Engineer: The target is a TIGR01244 family phosphatase from Alphaproteobacteria, possibly just one domain of it, and the binder is a nanobody of 112 residues.

Target sequence: MTEYKQLSPNLAVRTQVKPAEIGELAAQGFKGIINARPDDEEPGQPKSAELEAEAKRHGLAYTHIPVVPGQASAEDGQRFAEALRQCDGKVVSFCRSGARAADLWEMAGKPQ

Starting design: EVQLVESGGGLVQAGGSLRLSCVASGIIIRNHEMAWYRQPPGNERDWVATILRKNILSADSVKGRFTVSRDNAKNTLYLQMNSLEPEDTATYYCWDDNTRIWGQGTLVTVSS

Here is the predicted structure of the unmutated complex.
Amino acid sequence: MTEYKQLSPNLAVRTQVKPAEIGELAAQGFKGIINARPDDEEPGQPKSAELEAEAKRHGLAYTHIPVVPGQASAEDGQRFAEALRQCDGKVVSFCRSGARAADLWEMAGKPQ
Amino acid sequence: EVQLVESGGGLVQAGGSLRLSCVASGIIIRNHEMAWYRQPPGNERDWVATILRKNILSADSVKGRFTVSRDNAKNTLYLQMNSLEPEDTATYYCWDDNTRIWGQGTLVTVSS
């Protein structure tokens, strides 16, 4: 069982989402994915483009807001909040561990 | 020179506890994304837990048993390990995502 950290009624964060997991995320009722991880942080990491294609195949919204550790900006937080507002339902966000995603949510004012 | 130095490893019986420390020098880790990883003998290095400000995430295998924390006054990251199991035997590494620096590791051996 993949463990999620629930930040709000409509937002959970976790470690890296794999392409093979996206169908199950859709089946669990998620409506969107926010990827906060830059491509190529480690060997074997799925590329954002691959995850986006798989998300679209399953009808999930997909937003890539790559945040290099230590370099999150107010604009990144604004983009995070907008991505949440555009999803009518549950969203999962991730980076390596989920911590940057949680940080963006806080920078955005902890939107629901 | 930037260094992360782990300590606190050792031999412990199953069910026991250990507290690992990672002392940083040459950098201030206060707002860094810091993590613990472990490498079991003969295996790949696995993520254990991450802390960024107040946001903590941990691997399913250690959830509820391991706690990461940071003491900013001592520039030190901690890993409290409770209810240790033989499967927790590994070399534990401190990682700073902001600077991409590894520590040299501290060995934890859990006997049955």

With residues numbered sequentially along each chain rather than by an antibody scheme, how does the design sit?

Analyst: Every structure and binding outcome here is computed, not measured. The binder's CDR2 lies along a target helix: its L52 rests on A99, R100 and D103, its R53 pairs with D103, and its N55 meets A102 and E106. Its L57 lies against the target's K5, G98 and A99.

From CDR1, E33 forms a salt bridge with the target's R100. From CDR3, D97 and N98 touch the target's P69, with D97 also pairing with R96. The framework joins in, placing W47 on the target's T15 and S97, and D60 and K63 beside its E3.

Engineer: The first candidate changes the binder's D to E at position 97 and R to E at position 100. D97 touches the target's P69 and R96, while the binder's R100 only grazes the target's E41. How do these edits alter the interaction?

Analyst: The predicted interaction is enhanced, and this becomes the running best. E97 keeps the old contacts and adds a salt bridge to the target's R100, though it also comes near the like-charged E41. The binder's E100 makes no lasting contact. Glutamate's extra carbon plausibly lets it reach both arginines, but the edits come together, so neither can take the credit.

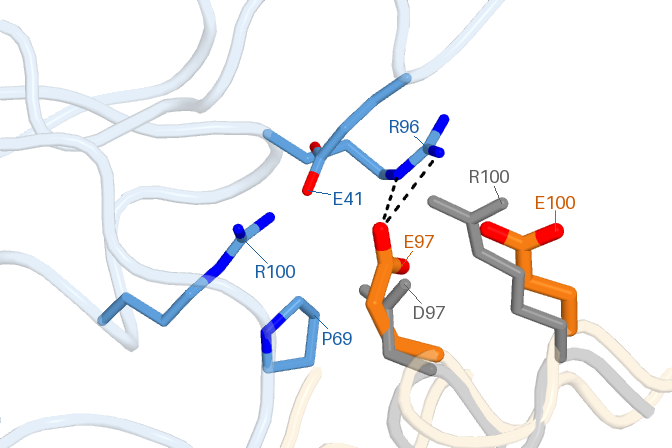
The edits D to E at position 97 and R to E at position 100 are shown with target E41, P69, R96 and R100, with old side chains gray, new ones orange and target residues blue. Each close-up shows one of several predicted models, with close polar atoms joined by dashes; a bond that most other predictions lack is treated as absent in the text.

Engineer: Take L to F at position 57, where the leucine lies against the target's K5, G98 and A99. How does that change predicted affinity?

Analyst: It probably lowers it, so the running best stays. F57 keeps those neighbors and also reaches the target's V13, S97 and A102. Touching more is not the same as fitting better, and a rigid ring may be awkward so close to the backbone at G98.

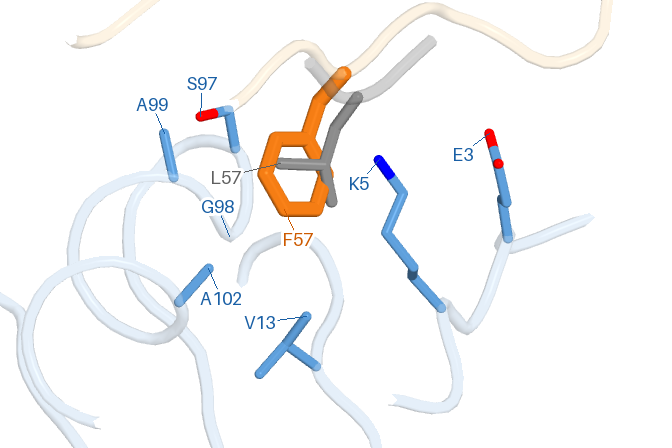
L to F at position 57 is shown with target K5, V13, S97, G98, A99 and A102.

Engineer: Is the binder predicted to bind better or worse with S to F at position 58 and N to S at position 98? S58 just brushes the target's E3, and N98 rests on its P69.

Analyst: Far worse, the prediction says, and the pair is dropped. No reliable binding arrangement emerges, so there are no new contacts to read. The ring could crowd the interface, or the shorter serine could lose its hold on P69.

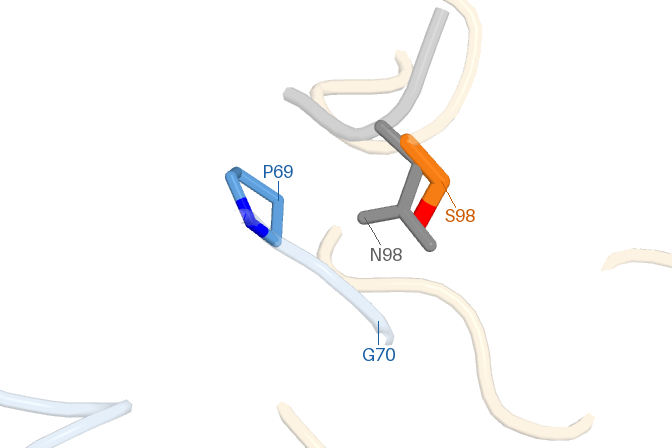
N to S at position 98 is shown with target P69 and G70.

Engineer: Consider L to N at position 52 with I to Q at position 56. L52 sits on the target's A99, R100 and D103, and the backbone of I56 hydrogen-bonds to its K5. Does this weaken or strengthen modelled binding?

Analyst: It greatly weakens predicted binding, leaving the binder's position uncertain, and neither edit is kept. Asparagine puts a polar amide where leucine covers a greasy patch of the helix. That is a plausible cause, though the glutamine may contribute.

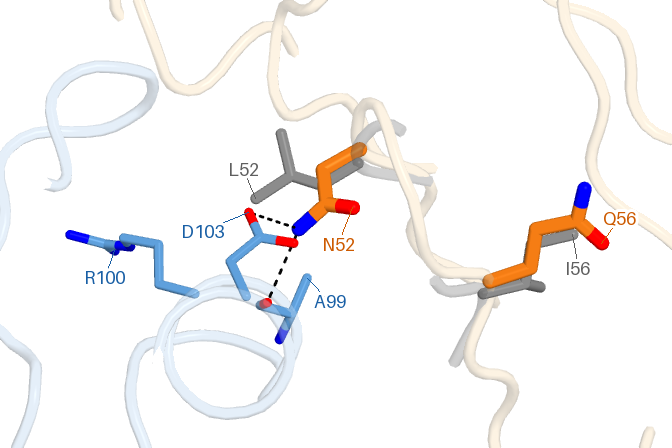
L to N at position 52 and I to Q at position 56 are shown with target A99, R100 and D103.

Engineer: In the running best, N55 lies against the target's A102. How does N to H at position 55 alter the interaction?

Analyst: The modelled interaction is enhanced, and H55 enters the running best. It sits against the target's A102, D103 and E106, and hydrogen-bonds to E106. The imidazole seems to suit this acidic stretch by offering both a flat packing face and a hydrogen-bond donor.

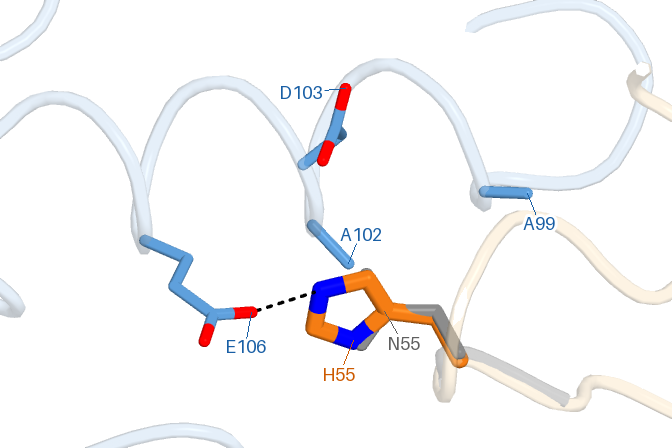
N to H at position 55 is shown with target A99, A102, D103 and E106.

Engineer: What happens to computed affinity with L to N at position 57 and N to E at position 98? The old residues touch the target's K5, G98 and A99, and its P69, respectively.

Analyst: It probably falls steeply, and the running best is unchanged. The complex has no dependable geometry. An amide at 57 may be costly to shield from water, and an acid at 98 adds charge beside the binder's own E97. Either could be responsible.

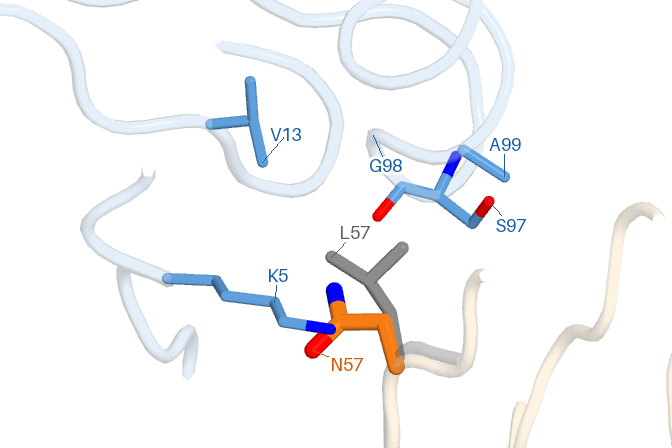
L to N at position 57 is overlaid on the earlier design's pose, with target K5, V13, S97, G98 and A99.

Engineer: Would predicted binding be better or worse after L to D at position 52 alone? That leucine covers the target's A99, R100 and D103.

Analyst: Much worse, apparently, with no convincing placement in the prediction, so L52 stays. The target's R100 might look like a partner for aspartate, but its D103 is also adjacent. The likely cost is lost nonpolar packing, together with an acid placed next to another acid.

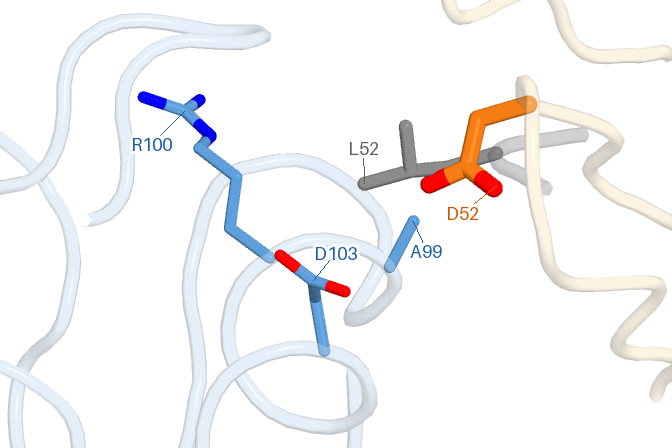
L to D at position 52 is shown with target A99, R100 and D103.

Engineer: Do L to P at position 57 and N to F at position 98 weaken or strengthen computed binding? L57 meets the target's K5, G98 and A99, while N98 meets its P69.

Analyst: They are predicted to weaken it severely and are discarded. The binder finds no settled position. Proline could distort the backbone next to I56, which hydrogen-bonds to the target's K5, and phenylalanine could be too bulky beside P69.

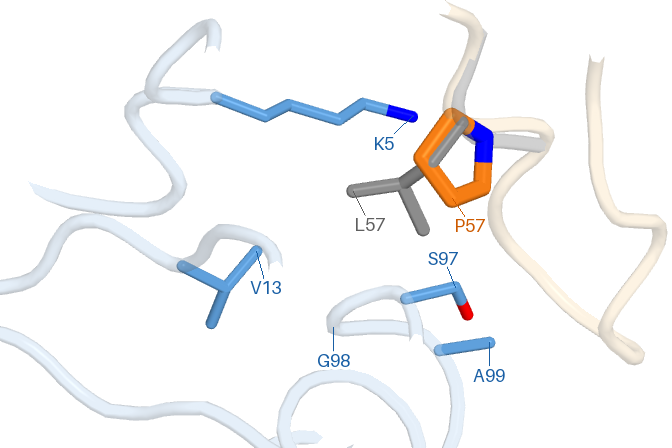
L to P at position 57 is overlaid on the earlier design's pose, with target K5, V13, S97, G98 and A99.

Engineer: How is the interaction altered by I to V at position 56 and N to K at position 98? I56 bonds to the target's K5 through its backbone, and N98 touches the target's P69.

Analyst: The computed interaction is sharply diminished, with no trustworthy pose, so both original residues remain. Valine can in principle make the same backbone bond. That casts suspicion on the lysine, which brings positive charge toward the target's arginines, but no candidate separates the edits.

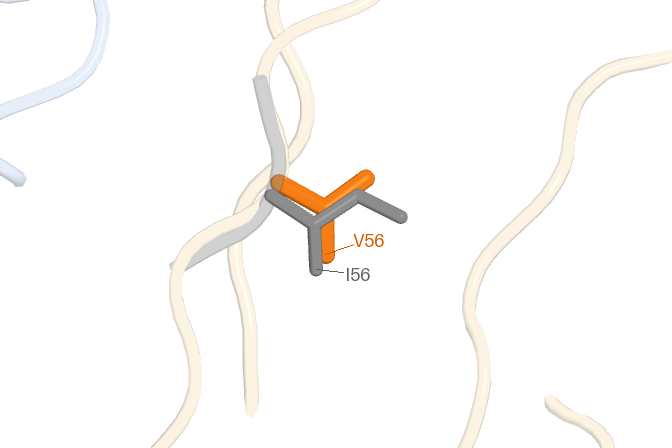
I to V at position 56 is shown, with no target residue near enough to be drawn.

Engineer: Another candidate has H to E at position 55 and S to R at position 58. H55 contacts the target's A102, D103 and E106, whereas S58 has no consistent contact. How does predicted affinity change?

Analyst: It probably drops a long way, and the running best holds. The model cannot place this binder with confidence. Glutamate at 55 would face the target's acidic D103 and E106 without histidine's donor, so repulsion is a reasonable guess. The arginine's share is unknown.

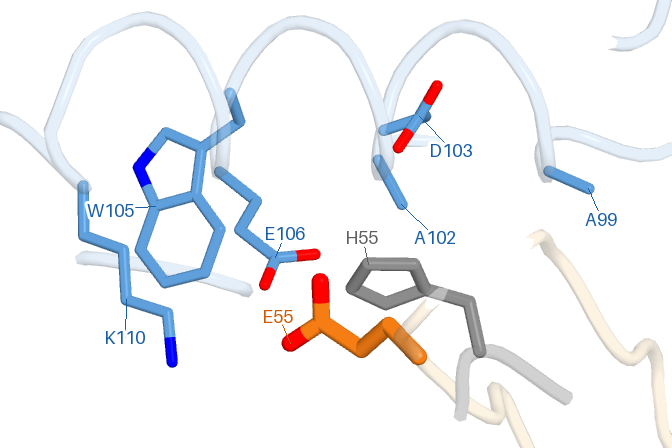
H to E at position 55 is shown with target A102, D103, E106 and K110.

Engineer: Is modelled binding better or worse with R to N at position 53 and W to L at position 95? R53 forms a salt bridge with the target's D103, and W95 skims its R96.

Analyst: Neither, it is predicted to be similar, and the edits are not carried forward. N53 hydrogen-bonds to D103, and L95 still only skims R96. Elsewhere, the binder's E97 loses both its salt bridge to the target's R100 and its unfavorable closeness to E41. Those changes may offset each other, and a neutral donor seems adequate at 53 in this pairing.

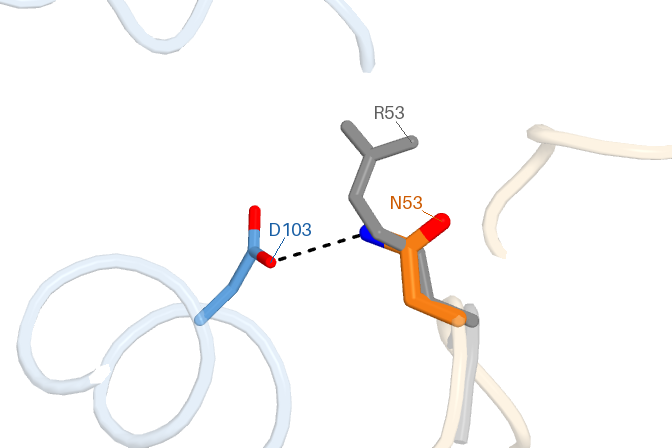
R to N at position 53 is shown with target D103.

Engineer: Are R to Y at position 53 and E to I at position 97 expected to weaken or strengthen binding? R53 pairs with the target's D103, and E97 touches its P69 and pairs with its R96 and R100.

Analyst: They weaken it drastically in the prediction, which gives no credible complex, and are set aside. Both charges disappear at once. Isoleucine offers the target's arginines no partner, and tyrosine may fit poorly beside D103.

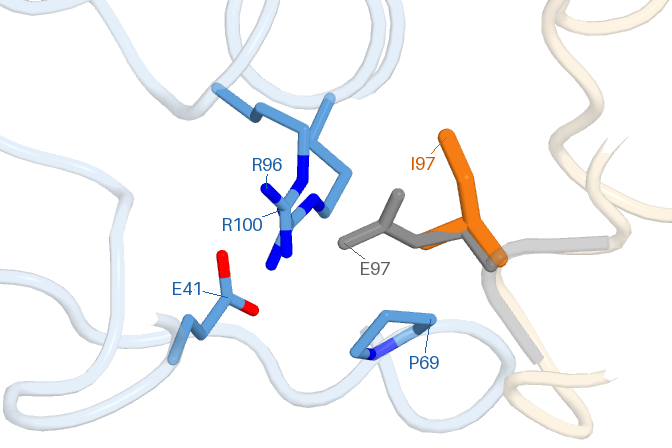
E to I at position 97 is overlaid on the earlier design's pose, with target E41, P69, R96 and R100.

Engineer: How do M to I at position 34 and L to M at position 57 alter the interaction? M34 has no regular contact with the target, and L57 lies on its K5, G98 and A99.

Analyst: The predicted interaction is enhanced, and both edits join the running best. M57 keeps the leucine's neighbors and extends to the target's V13 and S97, while I34 stays clear of the interface. Phenylalanine reaches those residues too, so methionine's advantage may be a flexible, unbranched chain that adapts to the surface. An indirect effect of I34 remains possible.

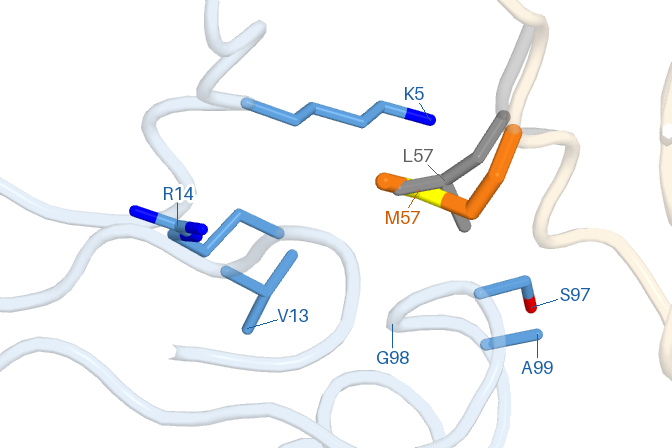
L to M at position 57 is shown with target K5, V13, S97, G98 and A99.

Engineer: What do E to R at position 33 and N to Q at position 98 do to modelled affinity? E33 lies against the target's R100 and forms a salt bridge with it, and N98 rests on its P69.

Analyst: They probably lower it greatly, and neither is kept. No well-defined pose remains. Reversing the charge at 33 would set arginine against arginine, which looks more disruptive than lengthening the amide at 98, although the two effects are not separated.

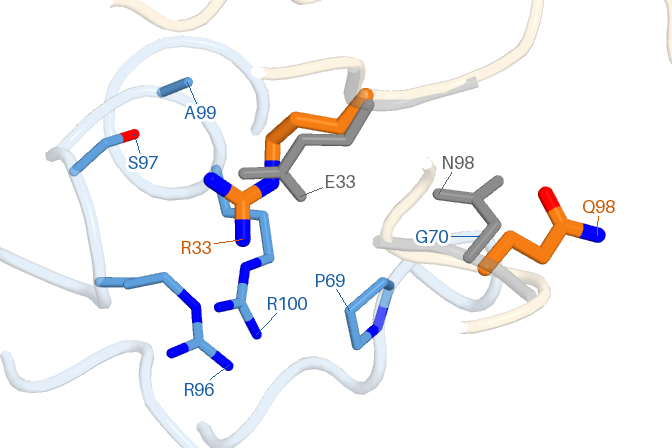
E to R at position 33 and N to Q at position 98 are overlaid on the earlier design's pose, with target P69, R96 and R100.

Engineer: Is the binder expected to bind better or worse with R to P at position 53 and E to T at position 97? The old residues form salt bridges to the target's D103 and to its R96 and R100, respectively.

Analyst: Far worse, by the prediction, which leaves the docking unresolved, so the running best stands. Threonine is short and uncharged, a poor substitute for an acid between arginines. Proline cannot donate a hydrogen bond to D103 and may also reshape CDR2.

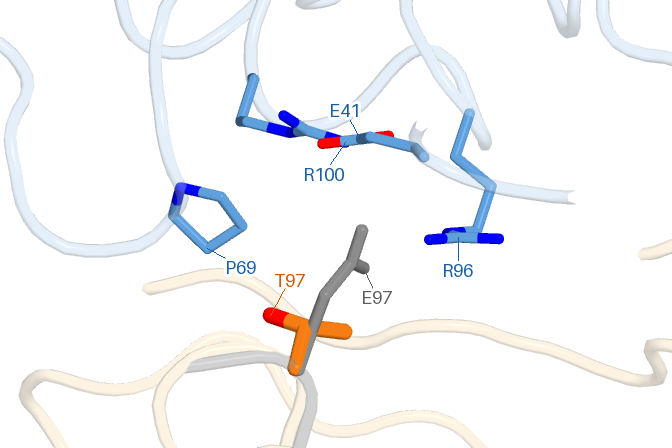
E to T at position 97 is overlaid on the earlier design's pose, with target E41, P69, R96 and R100.

Engineer: Does E to Y at position 33, by itself, weaken or strengthen predicted binding? The glutamate's partner is the target's R100.

Analyst: It weakens modelled binding heavily, with no reliable pose, and E33 is retained. Aromatic rings can stack on arginine, but that does not appear to compensate here. This single edit suggests that the site needs glutamate's charge, its slimmer shape, or both.

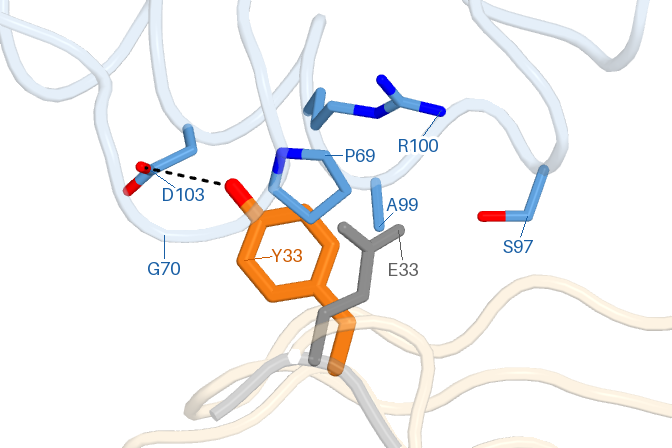
E to Y at position 33 is shown with target P69, S97, A99, R100 and D103.

Engineer: How is the interaction altered by E to N at position 33 and H to W at position 55? E33 pairs with the target's R100, and H55 meets its A102, D103 and E106.

Analyst: The predicted interaction is greatly diminished, and the pair is dropped. The binder's placement is doubtful. Asparagine is small but cannot form the salt bridge, which fits a need for charge at 33, though tryptophan might also overfill the histidine's space.

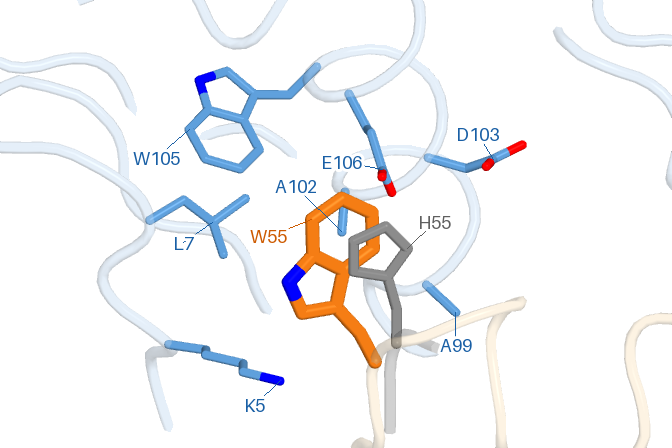
H to W at position 55 is overlaid on the earlier design's pose, with target A102, D103, W105 and E106.

Engineer: How does computed affinity respond to I to H at position 56 and M to G at position 57? The backbone of I56 bonds to the target's K5, and M57 covers its K5, V13, S97, G98 and A99.

Analyst: It probably falls sharply, so the running best is unchanged. No firm arrangement is predicted. Glycine removes the side chain covering that patch and may loosen the backbone, while the histidine's effect cannot be read separately.

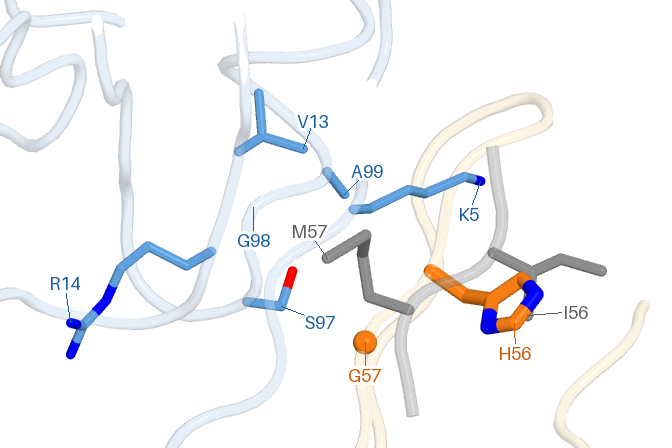
M to G at position 57 and I to H at position 56 are shown with target K5, V13, S97, G98 and A99.

Engineer: Is predicted binding better or worse after E to L at position 33 and L to N at position 52? Both old residues touch the target's R100, and L52 also touches its A99 and D103.

Analyst: Much worse, apparently, with no dependable complex in the prediction, and neither edit is adopted. The target's R100 would lose both an acidic partner and a nonpolar cover. That agrees with the single edits at these positions.

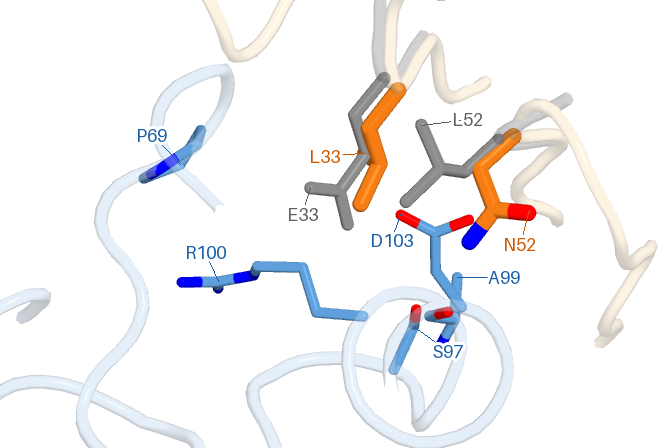
E to L at position 33 and L to N at position 52 are overlaid on the earlier design's pose, with target A99, R100 and D103.

Engineer: Which design is best overall?

Analyst: The one carrying M to I at position 34, N to H at position 55, L to M at position 57, D to E at position 97 and R to E at position 100. It is predicted to bind far better than the start, with a confidently modelled interface.

Final design: EVQLVESGGGLVQAGGSLRLSCVASGIIIRNHEIAWYRQPPGNERDWVATILRKHIMSADSVKGRFTVSRDNAKNTLYLQMNSLEPEDTATYYCWDENTEIWGQGTLVTVSS

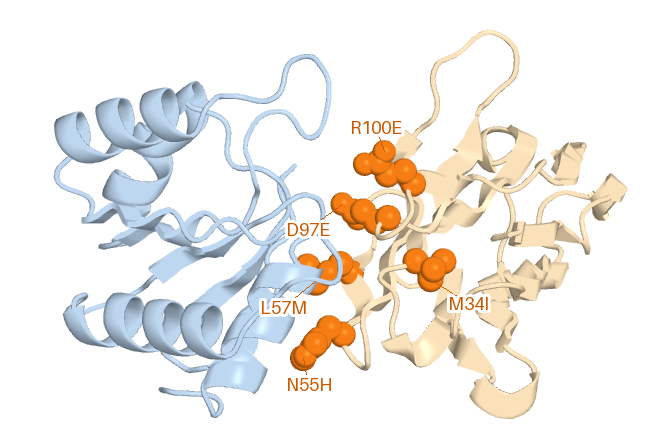
The whole final complex is shown with the target pale blue, the binder pale orange and the side chains that differ from the start as orange spheres.

Engineer: What does this target want from a binder?

Analyst: The predictions favor acids facing the target's R96 and R100, supplied by the binder's E33 and E97. Along the target helix, they favor nonpolar leucine at binder position 52 and hydrogen-bond donors toward the acids: histidine at 55 for E106, and arginine or perhaps asparagine at 53 for D103. At 57 they favor a flexible nonpolar chain, with methionine in the best design.

The binder's W47, T50 and K63 provide supporting contacts whose importance is untested. Its I56 and N98 are sensible to keep, since every candidate changing either fares far worse in prediction, though always alongside another edit.

The clearest things to avoid, each from a single edit, are tyrosine at 33, aspartate at 52 and phenylalanine at 57. Paired edits also argue against removing the acid at 33 or 97, placing an acid or a large ring at 55, and using asparagine, proline or glycine at 57.